# Filling the Gap Between Target Strands: A Minibinder on a Peptidase E-like Protein

The surface covered here is largely made of exposed strand edges, with greasy side chains between them and polar loops at their ends. The binder, an 82-residue minibinder, lays its first strand between two target strands and its third strand along another edge. Its helices cover the hydrophobic ground nearby. The target is a Peptidase E-like protein from Clostridiaceae, and the sequence shown may be one domain of it.

Target sequence: MVRNADVLWLAGGDTPTQFAYLESYGLIPCIREQKGVIIGMSAGSINMTKTAVCTLTCEHDELKIYEALGLVEFSVEPHFDKYNITKELLMISRKYPLHGICDDGAIICTNDSTSYIGDVFLIDRGHVTRV

Starting binder sequence: GAKMLKEEGVTVLFNSKKEKPLSPVPPDAKNVWQEETILAFEVENEEALKVVEEQIADLSEPKKEAIREILKAALEEKKKKQ

The predicted pose of the binder on its target:
């Protein structure tokens, strides 16, 4: 079913648990090969990245970094609060740049372009700039 | 920059409500697979768009419209290949 799906939707929840689930069902290779629409929400958006960065700032139990689905080159911080930028995010961004996606925000990628809805920020080397 | 690594397709990244990972799928939906926080389905006709409407109900209007446009385009592409 997943191999032939036109739409794959990775919702929220516990980020490392979702990824472990994908691994246990043997889904990683077929998701990487999927040519349709893939939608990630919160935990799902983290797992769609090349490097999943699970921060304490967005309420994970611990800071955890792992190689994820690799559908996009960049890492994300879901539920980003532009009015409360934590020391954790600034320090992580020195090695792993983060796209902070505010609650009103979204990132839409195709092979030709990337577009944004609402507030999205780049957190890179300790600097925060709106994309 | 912010680059998709897939050669084809569309990748969308945003937020869910913290307490609502997935909405229920209509009981008469076909070609739908769902486990925990993962939903997969085929876009064979306009009925597939009804599955999407349940998932996006709580999103802002700009996000709803963007997702509707993406899925309508996917449906049109599939019709061209048939």

The structures and the binding effects described here are plausible, but all are computed and none has been measured. Each mutant is compared with the working design, which changes only when a mutant is predicted to bind better.

## The first strand and the loop beyond the third

The first mutant carries L13N. Binder L13 lies in the first strand, packing against target S45, M48, V72, F74 and I107 while its backbone pairs with I107. The substitution is tolerated by the calculation, with predicted affinity about unchanged, so the working design stays as it is. N13 keeps the backbone pairing and hydrogen-bonds to S45, which may offset its lost packing on V72 and I107.

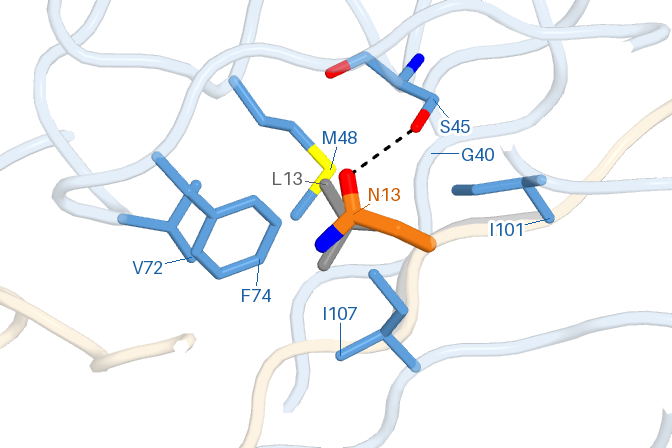
L13N in close-up, with the old side chain gray, the new one orange and target residues, including S45, M48, V72 and F74, blue. Throughout, dashed lines are the polar contacts of just the one model drawn; some don't hold up in repeat predictions, and the text doesn't count them.

E42Y changes a loop residue just after the third strand. Binder E42 sits close to target D6, a like charge. The mutant is less likely to bind, by the model, and is set aside. Y42 packs on M1, N4 and A5, and its side chain hydrogen-bonds to the backbone of M1. These added contacts do not explain the weaker prediction.

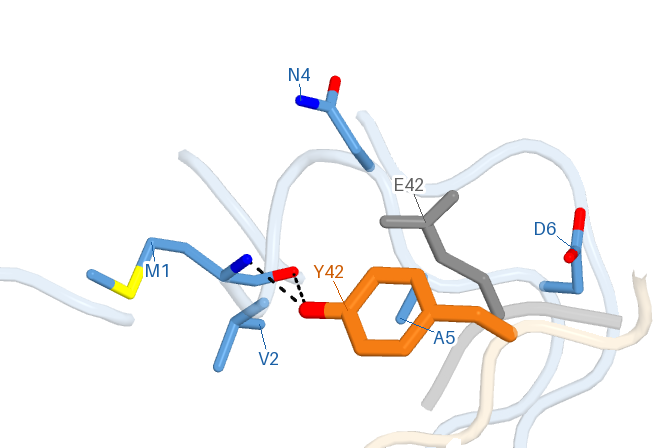
E42Y beside target residues M1, N4, A5 and D6.

The next mutant combines T11V, N15L, A40S and K63V. Binder T11 packs on target M48 and V72 and pairs with C109; N15 packs on P78 and H79, its side chain hydrogen-bonding to the backbone of H79, I101 and C102. A40 rests on V2, and K63 reaches the backbone of D103 and G105. Together the four are predicted to be damaging, and the working design is kept. V11 retains its pairing, S40 has only marginal contacts, and V63 turns to A106 and I117. L15 still packs on P78 and H79 but cannot replace the side-chain hydrogen bonds, a possible contributor to the loss.

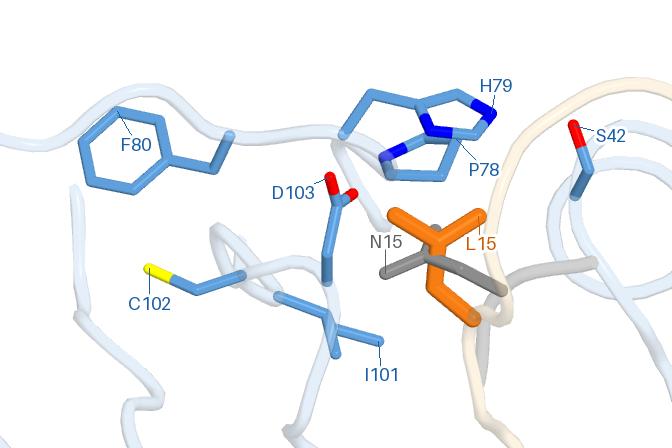
N15L near target residues P78, H79, I101 and C102.

## The leading loop and the end of the first strand

M4Q, L5Y, K18A and E36R are made together. In the binder's leading loop, M4 packs on target C109, T110 and N111, while L5 covers K50, V72 and E73 and pairs with L71. K18 forms a salt bridge with E59, and E36 packs on Y21. Predicted binding is weaker, so none of the four is carried forward. Q4 is left with marginal contacts, Y5 keeps V72 but loses its pairing with L71, and A18 touches nothing steadily. R36 does gain a hydrogen bond to Y21. Lost packing in the leading loop may contribute, but the four effects cannot be separated.

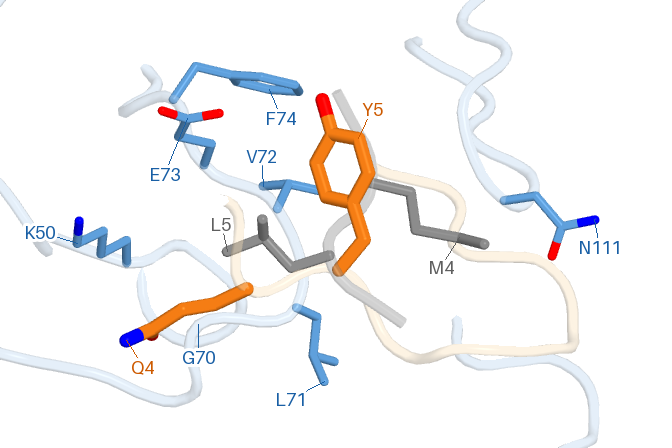
M4Q and L5Y with target residues G70, L71, V72 and N111.

N15S returns to the end of the first strand, where binder N15 still makes the side-chain hydrogen bonds to the target backbone described above. This substitution is favored by the calculation and enters the working design. S15 hydrogen-bonds to the backbone of H79 and to the side chains of H79 and D103, and its own backbone pairs with G105. A small polar side chain appears to suit this polar corner.

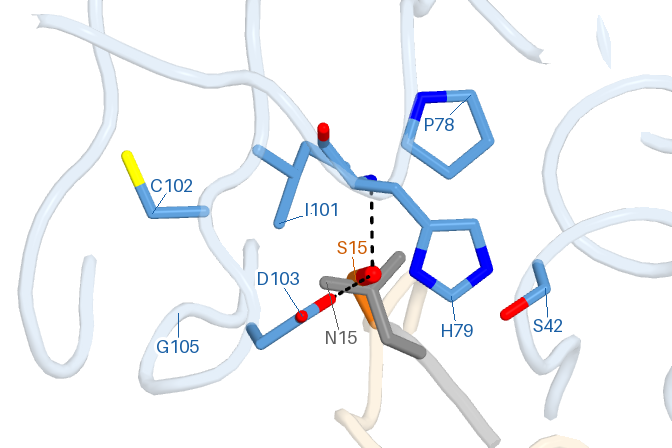
N15S among target residues P78, H79, I101, D103 and G105.

K3F lies near the start of the leading loop. Binder K3 contributes a backbone pairing with target E73. Predicted affinity decreases, and the working design keeps K3. F3 packs on K50, G70, V72 and E73, but the pairing is gone, and neighboring A2 loses its contacts with F74, H99 and T114. The lost pairing with E73 is a likely reason, since the new aromatic packing does not make up for it.

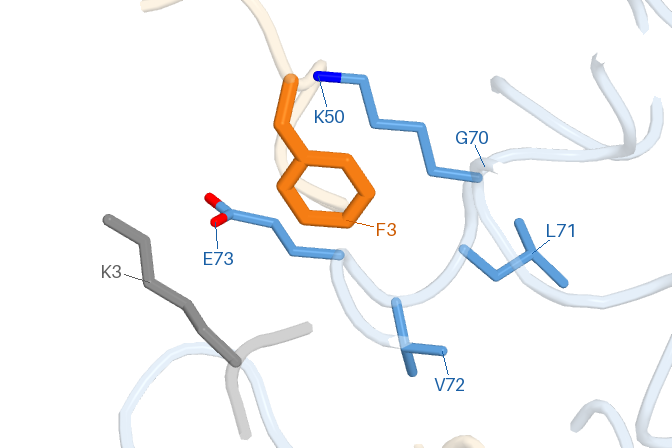
K3F with the old binder laid onto the new pose, near target residues K50, G70, V72 and E73.

E19R reverses a charge in the loop after the first strand. Binder E19 hydrogen-bonds to target S42 and H79 and packs on H79. The model predicts no real change, so E19 remains. R19 keeps its contact with H79 and exchanges the S42 hydrogen bond for a salt bridge with E59, one polar interaction for another.

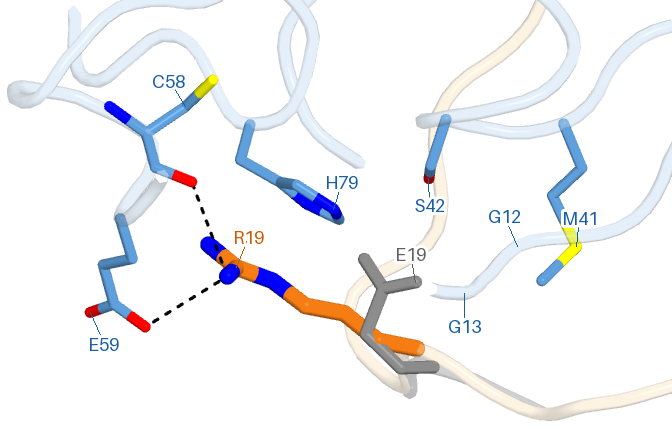
E19R near target residues S42, E59 and H79.

S16R is the neighboring change, just past the strand. Binder S16 packs on target M41, and its backbone hydrogen-bonds to H79. The substitution is predicted to be strongly damaging and is not kept. R16 gains a salt bridge with D104, which on its own would look helpful. Yet S15 loses its side-chain hydrogen bond to H79, perhaps because the much larger arginine disturbs this close-fitting stretch.

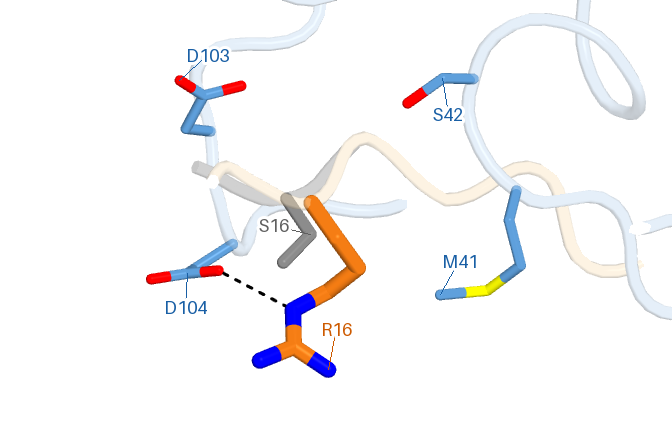
S16R beside target residues M41, S42, D103 and D104.

## The strand core and the helix face

F14I trims an aromatic residue in the first strand. Binder F14 packs on target W9, I39, G40, M41 and A106, with its backbone paired to G40 and S42. Predicted binding is level with that of the working design, which keeps F14. I14 retains both pairings and its packing on I39 and M41 but gives up W9 and A106. The remaining hydrophobic contact and intact pairing may be enough here.

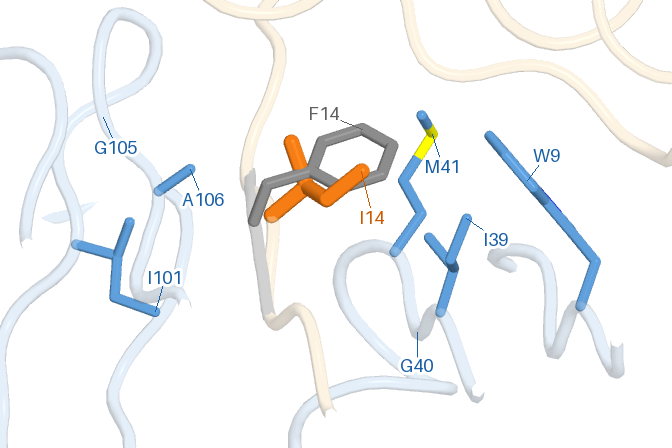
F14I against target residues W9, I39, M41 and A106.

K6R, V10T, V52I and K63I come together. Binder K6 hydrogen-bonds to target Q34 and packs on I38 and L71, while V10 pairs with G36 and I38 through its backbone. V52, in the first helix, has no steady contact; K63, in the second, hydrogen-bonds to the backbone of D103 and G105. The combination is more likely to bind, by the model, and all four join the working design. R6 holds Q34 and also reaches the backbone of G36, and T10 keeps its pairings. I52 now packs on W9, and I63 on D104, A106 and I117. Added hydrophobic packing from the helices may help, although no single substitution can be credited.

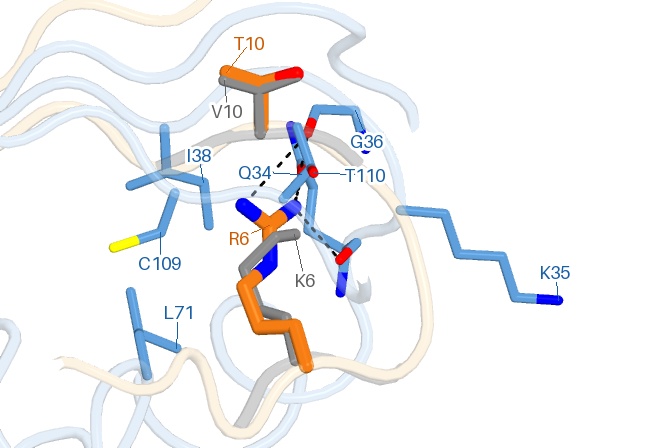
K6R and V10T near target residues Q34, G36, I38 and L71.

R6Y, E7Q, V12T and K17R form the next mutant. Binder R6 holds target Q34 and G36, E7 makes a backbone hydrogen bond to N111, V12 pairs with I38 and G40 while packing on I39 and I108, and K17 packs on D103. The set is disfavored by the calculation, and the working design is unchanged. Y6 moves to L71, T110 and N111, Q7 packs on E33, and R17 makes a backbone hydrogen bond to S42. T12 now pairs with C109, formerly the partner of T11, while T11 pairs with G36. This shift in the strand's pairing may underlie the loss, though its trigger cannot be isolated.

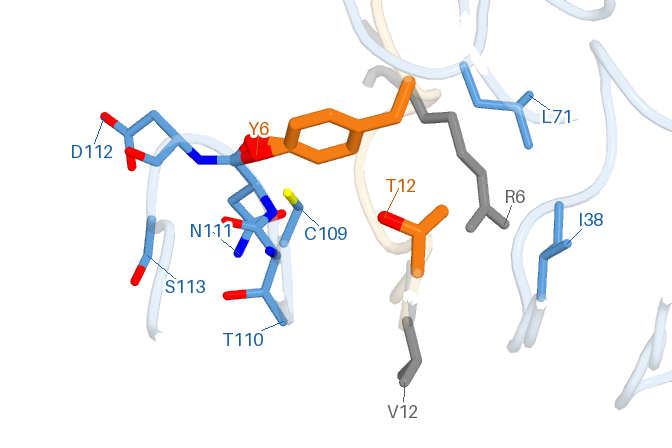
R6Y and V12T with target residues I38, L71, C109, T110 and N111.

## The outer loops and the third strand

E19Y, K20A, L22R and I38A are introduced as a group. Binder E19 hydrogen-bonds to target S42 and H79, K20 comes only marginally near M41, and L22 packs on A11. In the third strand, I38 fills a greasy patch formed by L10, Y21 and L22. As a group they are predicted to weaken binding, and the working design stands. Y19, A20 and R22 have no steady target contacts, and A38 has only slight ones with W9 and L10. The smaller alanine probably leaves that patch less well filled, but the loop changes may matter too.

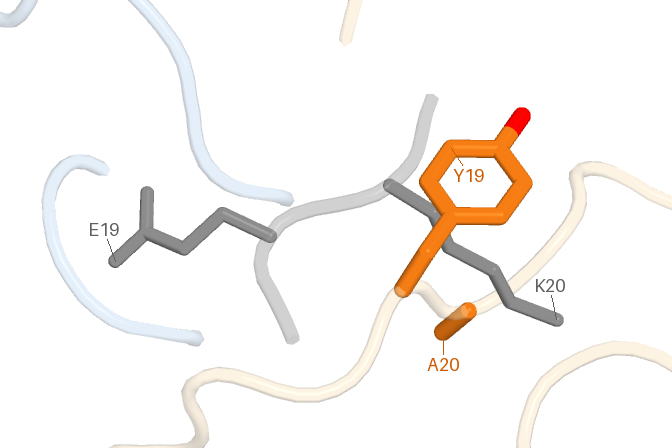
E19Y and K20A with the old binder laid onto the new pose, where no target residue is close enough to be drawn.

K18V is tested alone. In the working design, binder K18 no longer has a steady contact with the target. Predicted affinity stays about the same, and K18 is retained. V18 comes only marginally near M41, consistent with a position that contributes little directly.

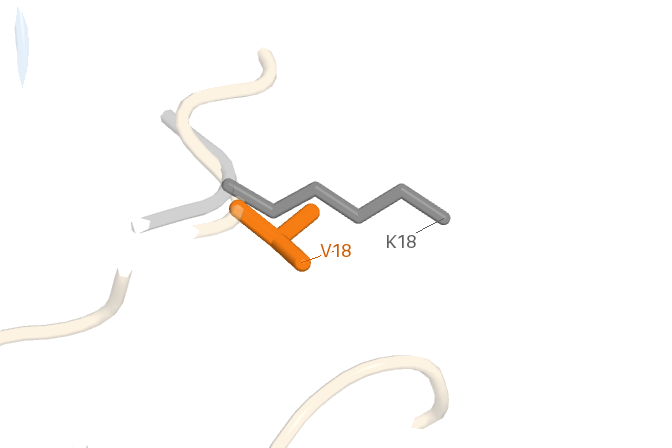
K18V in the loop after the first strand, with no target residue close enough to be drawn.

K3M places a flexible hydrophobic side chain where binder K3 pairs with target E73 through its backbone. The change is tolerated, with no clear predicted gain, so K3 stays. M3 preserves the pairing and packs on E73, F74 and T114, even though A2 again loses its contacts with F74, H99 and T114. Keeping the E73 pairing may be what separates M3 from F3.

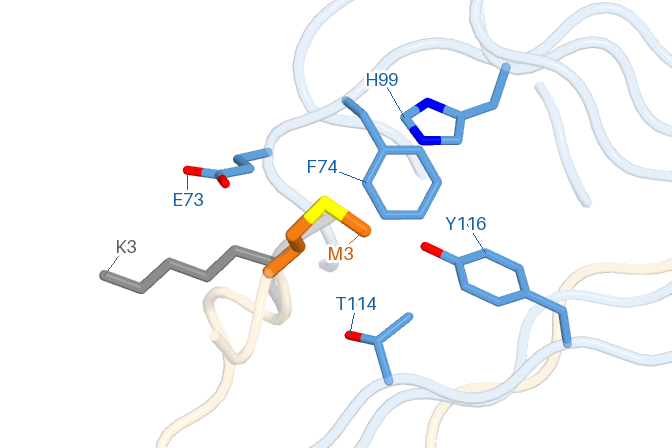
K3M near target residues E73, F74, H99 and T114.

E42P revisits the loop after the third strand, where binder E42 lies at the margin of target M1, N4, A5 and D6. The substitution is predicted to be advantageous and becomes part of the working design. P42 itself has only marginal contacts with N4, A5 and D6, while W33 and E35 gain packing on Y25. Losing the negative charge cannot be the whole explanation, because Y42 loses it too. Proline's rigidity may suit this loop.

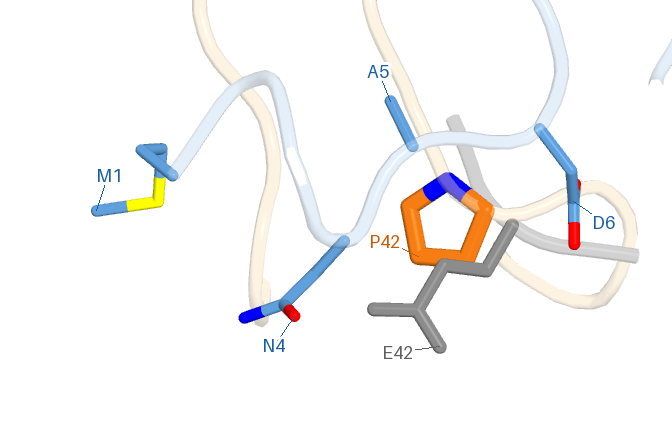
E42P beside target residues M1, N4, A5 and D6.

V12P, L39P, F41L and I63N are combined in one mutant. Binder V12 pairs with target I38 and G40, L39 with W9, and F41 with D6 and V7; I63 packs on D104, G105, A106 and I117. Predicted binding is far weaker, and the working design is kept. The model finds no dependable placement for this binder, so no new contacts can be described. Proline interrupts regular strand pairing, making the two prolines plausible culprits, but the mutant does not separate them from the other changes.

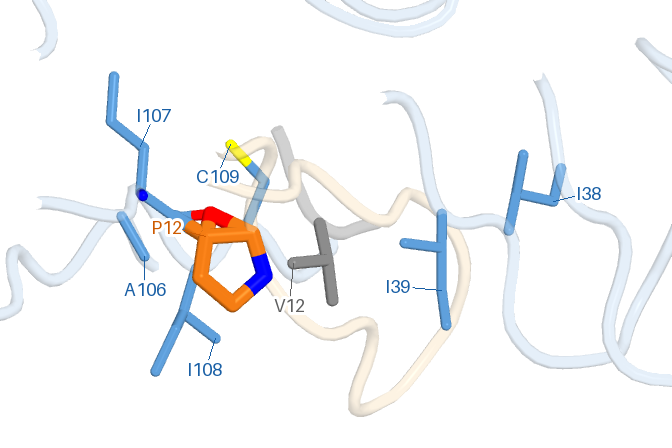
V12P in the first strand, near target residues I38, I39, I107 and I108.

## The leading loop and the second helix

E7K reverses a charge in the leading loop, where binder E7 makes a backbone hydrogen bond to target N111. The calculation shows little difference, and E7 remains. K7 is only marginally near N111, but neighboring E8 gains a salt bridge with K35, which may compensate.

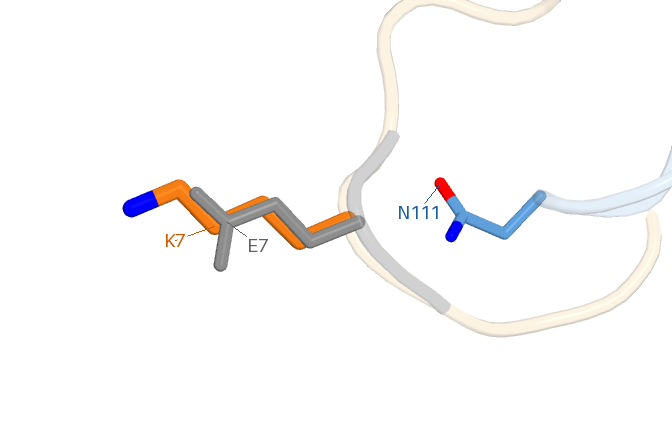
E7K near target residue N111.

A66V enlarges a side chain in the second helix, where binder A66 is at the edge of target I108 and I117. Predicted binding is again about equal, so A66 is kept. V66 packs on both isoleucines, but I63 loses G105 and I70 loses I108. The gain in one place may be balanced by these losses.

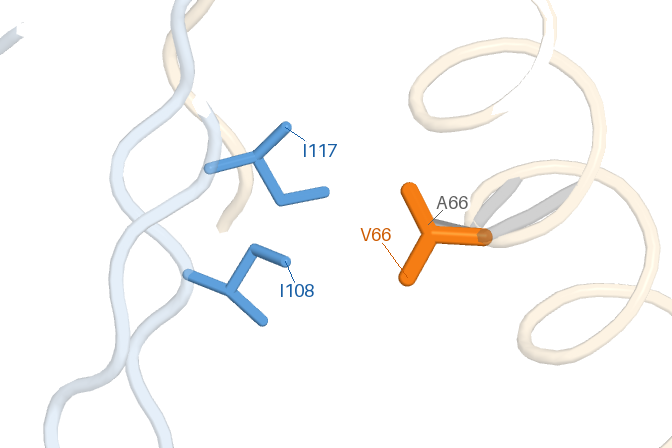
A66V against target residues I108 and I117.

## The complete interface

The best design overall is the working design after E42P. It carries K6R, V10T, N15S, E42P, V52I and K63I, and its predicted binding is far stronger than that of the starting design.

Final binder sequence: GAKMLREEGTTVLFSSKKEKPLSPVPPDAKNVWQEETILAFPVENEEALKVIEEQIADLSEPIKEAIREILKAALEEKKKKQ

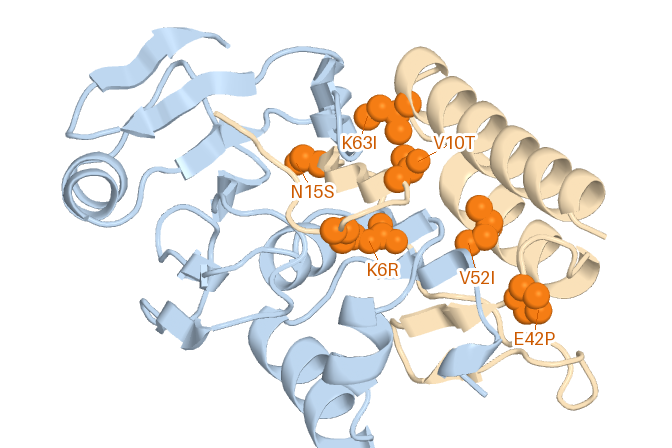
The whole final complex, with the target pale blue, the binder pale orange and the side chains that differ from the start shown as orange spheres.

## What this target wants from a binder

The predictions favor a binder whose first strand pairs on both sides, with target G36 to S42 and with G105 to C109, while its third strand pairs with D6 to W9. Residues in these strands should keep their backbones free to pair. Proline looks risky at binder positions 12 and 39, though it was tried there only alongside other changes. Side chains have more latitude: position 13 accepts leucine or asparagine, and position 14 phenylalanine or isoleucine.

At position 15, facing target H79 and D103, a small polar serine is favored over asparagine; leucine appears only in a weaker group. Position 16 should stay small, since arginine is strongly disfavored there despite its salt bridge with D104. At position 3, the pairing with E73 seems to matter more than the side chain: lysine and methionine serve equally, but phenylalanine does not. At position 42, proline is preferred to glutamate, and tyrosine is worse than glutamate.

Hydrophobic residues suit the helix face near target W9, A106 and I117, with isoleucine at positions 52 and 63 part of a favored group. Arginine at position 6, reaching Q34 and G36, belongs to that same group, so its own share is unknown. A large hydrophobic residue at position 38 is a sensible choice against L10 and L22, although alanine was never tested there alone. Positions 7, 18, 19 and 66 tolerate the single changes tried and offer room for other design needs.

Above all, a new contact is not a gain in itself. The predictions favor additions that leave the strand pairing and neighboring contacts in place.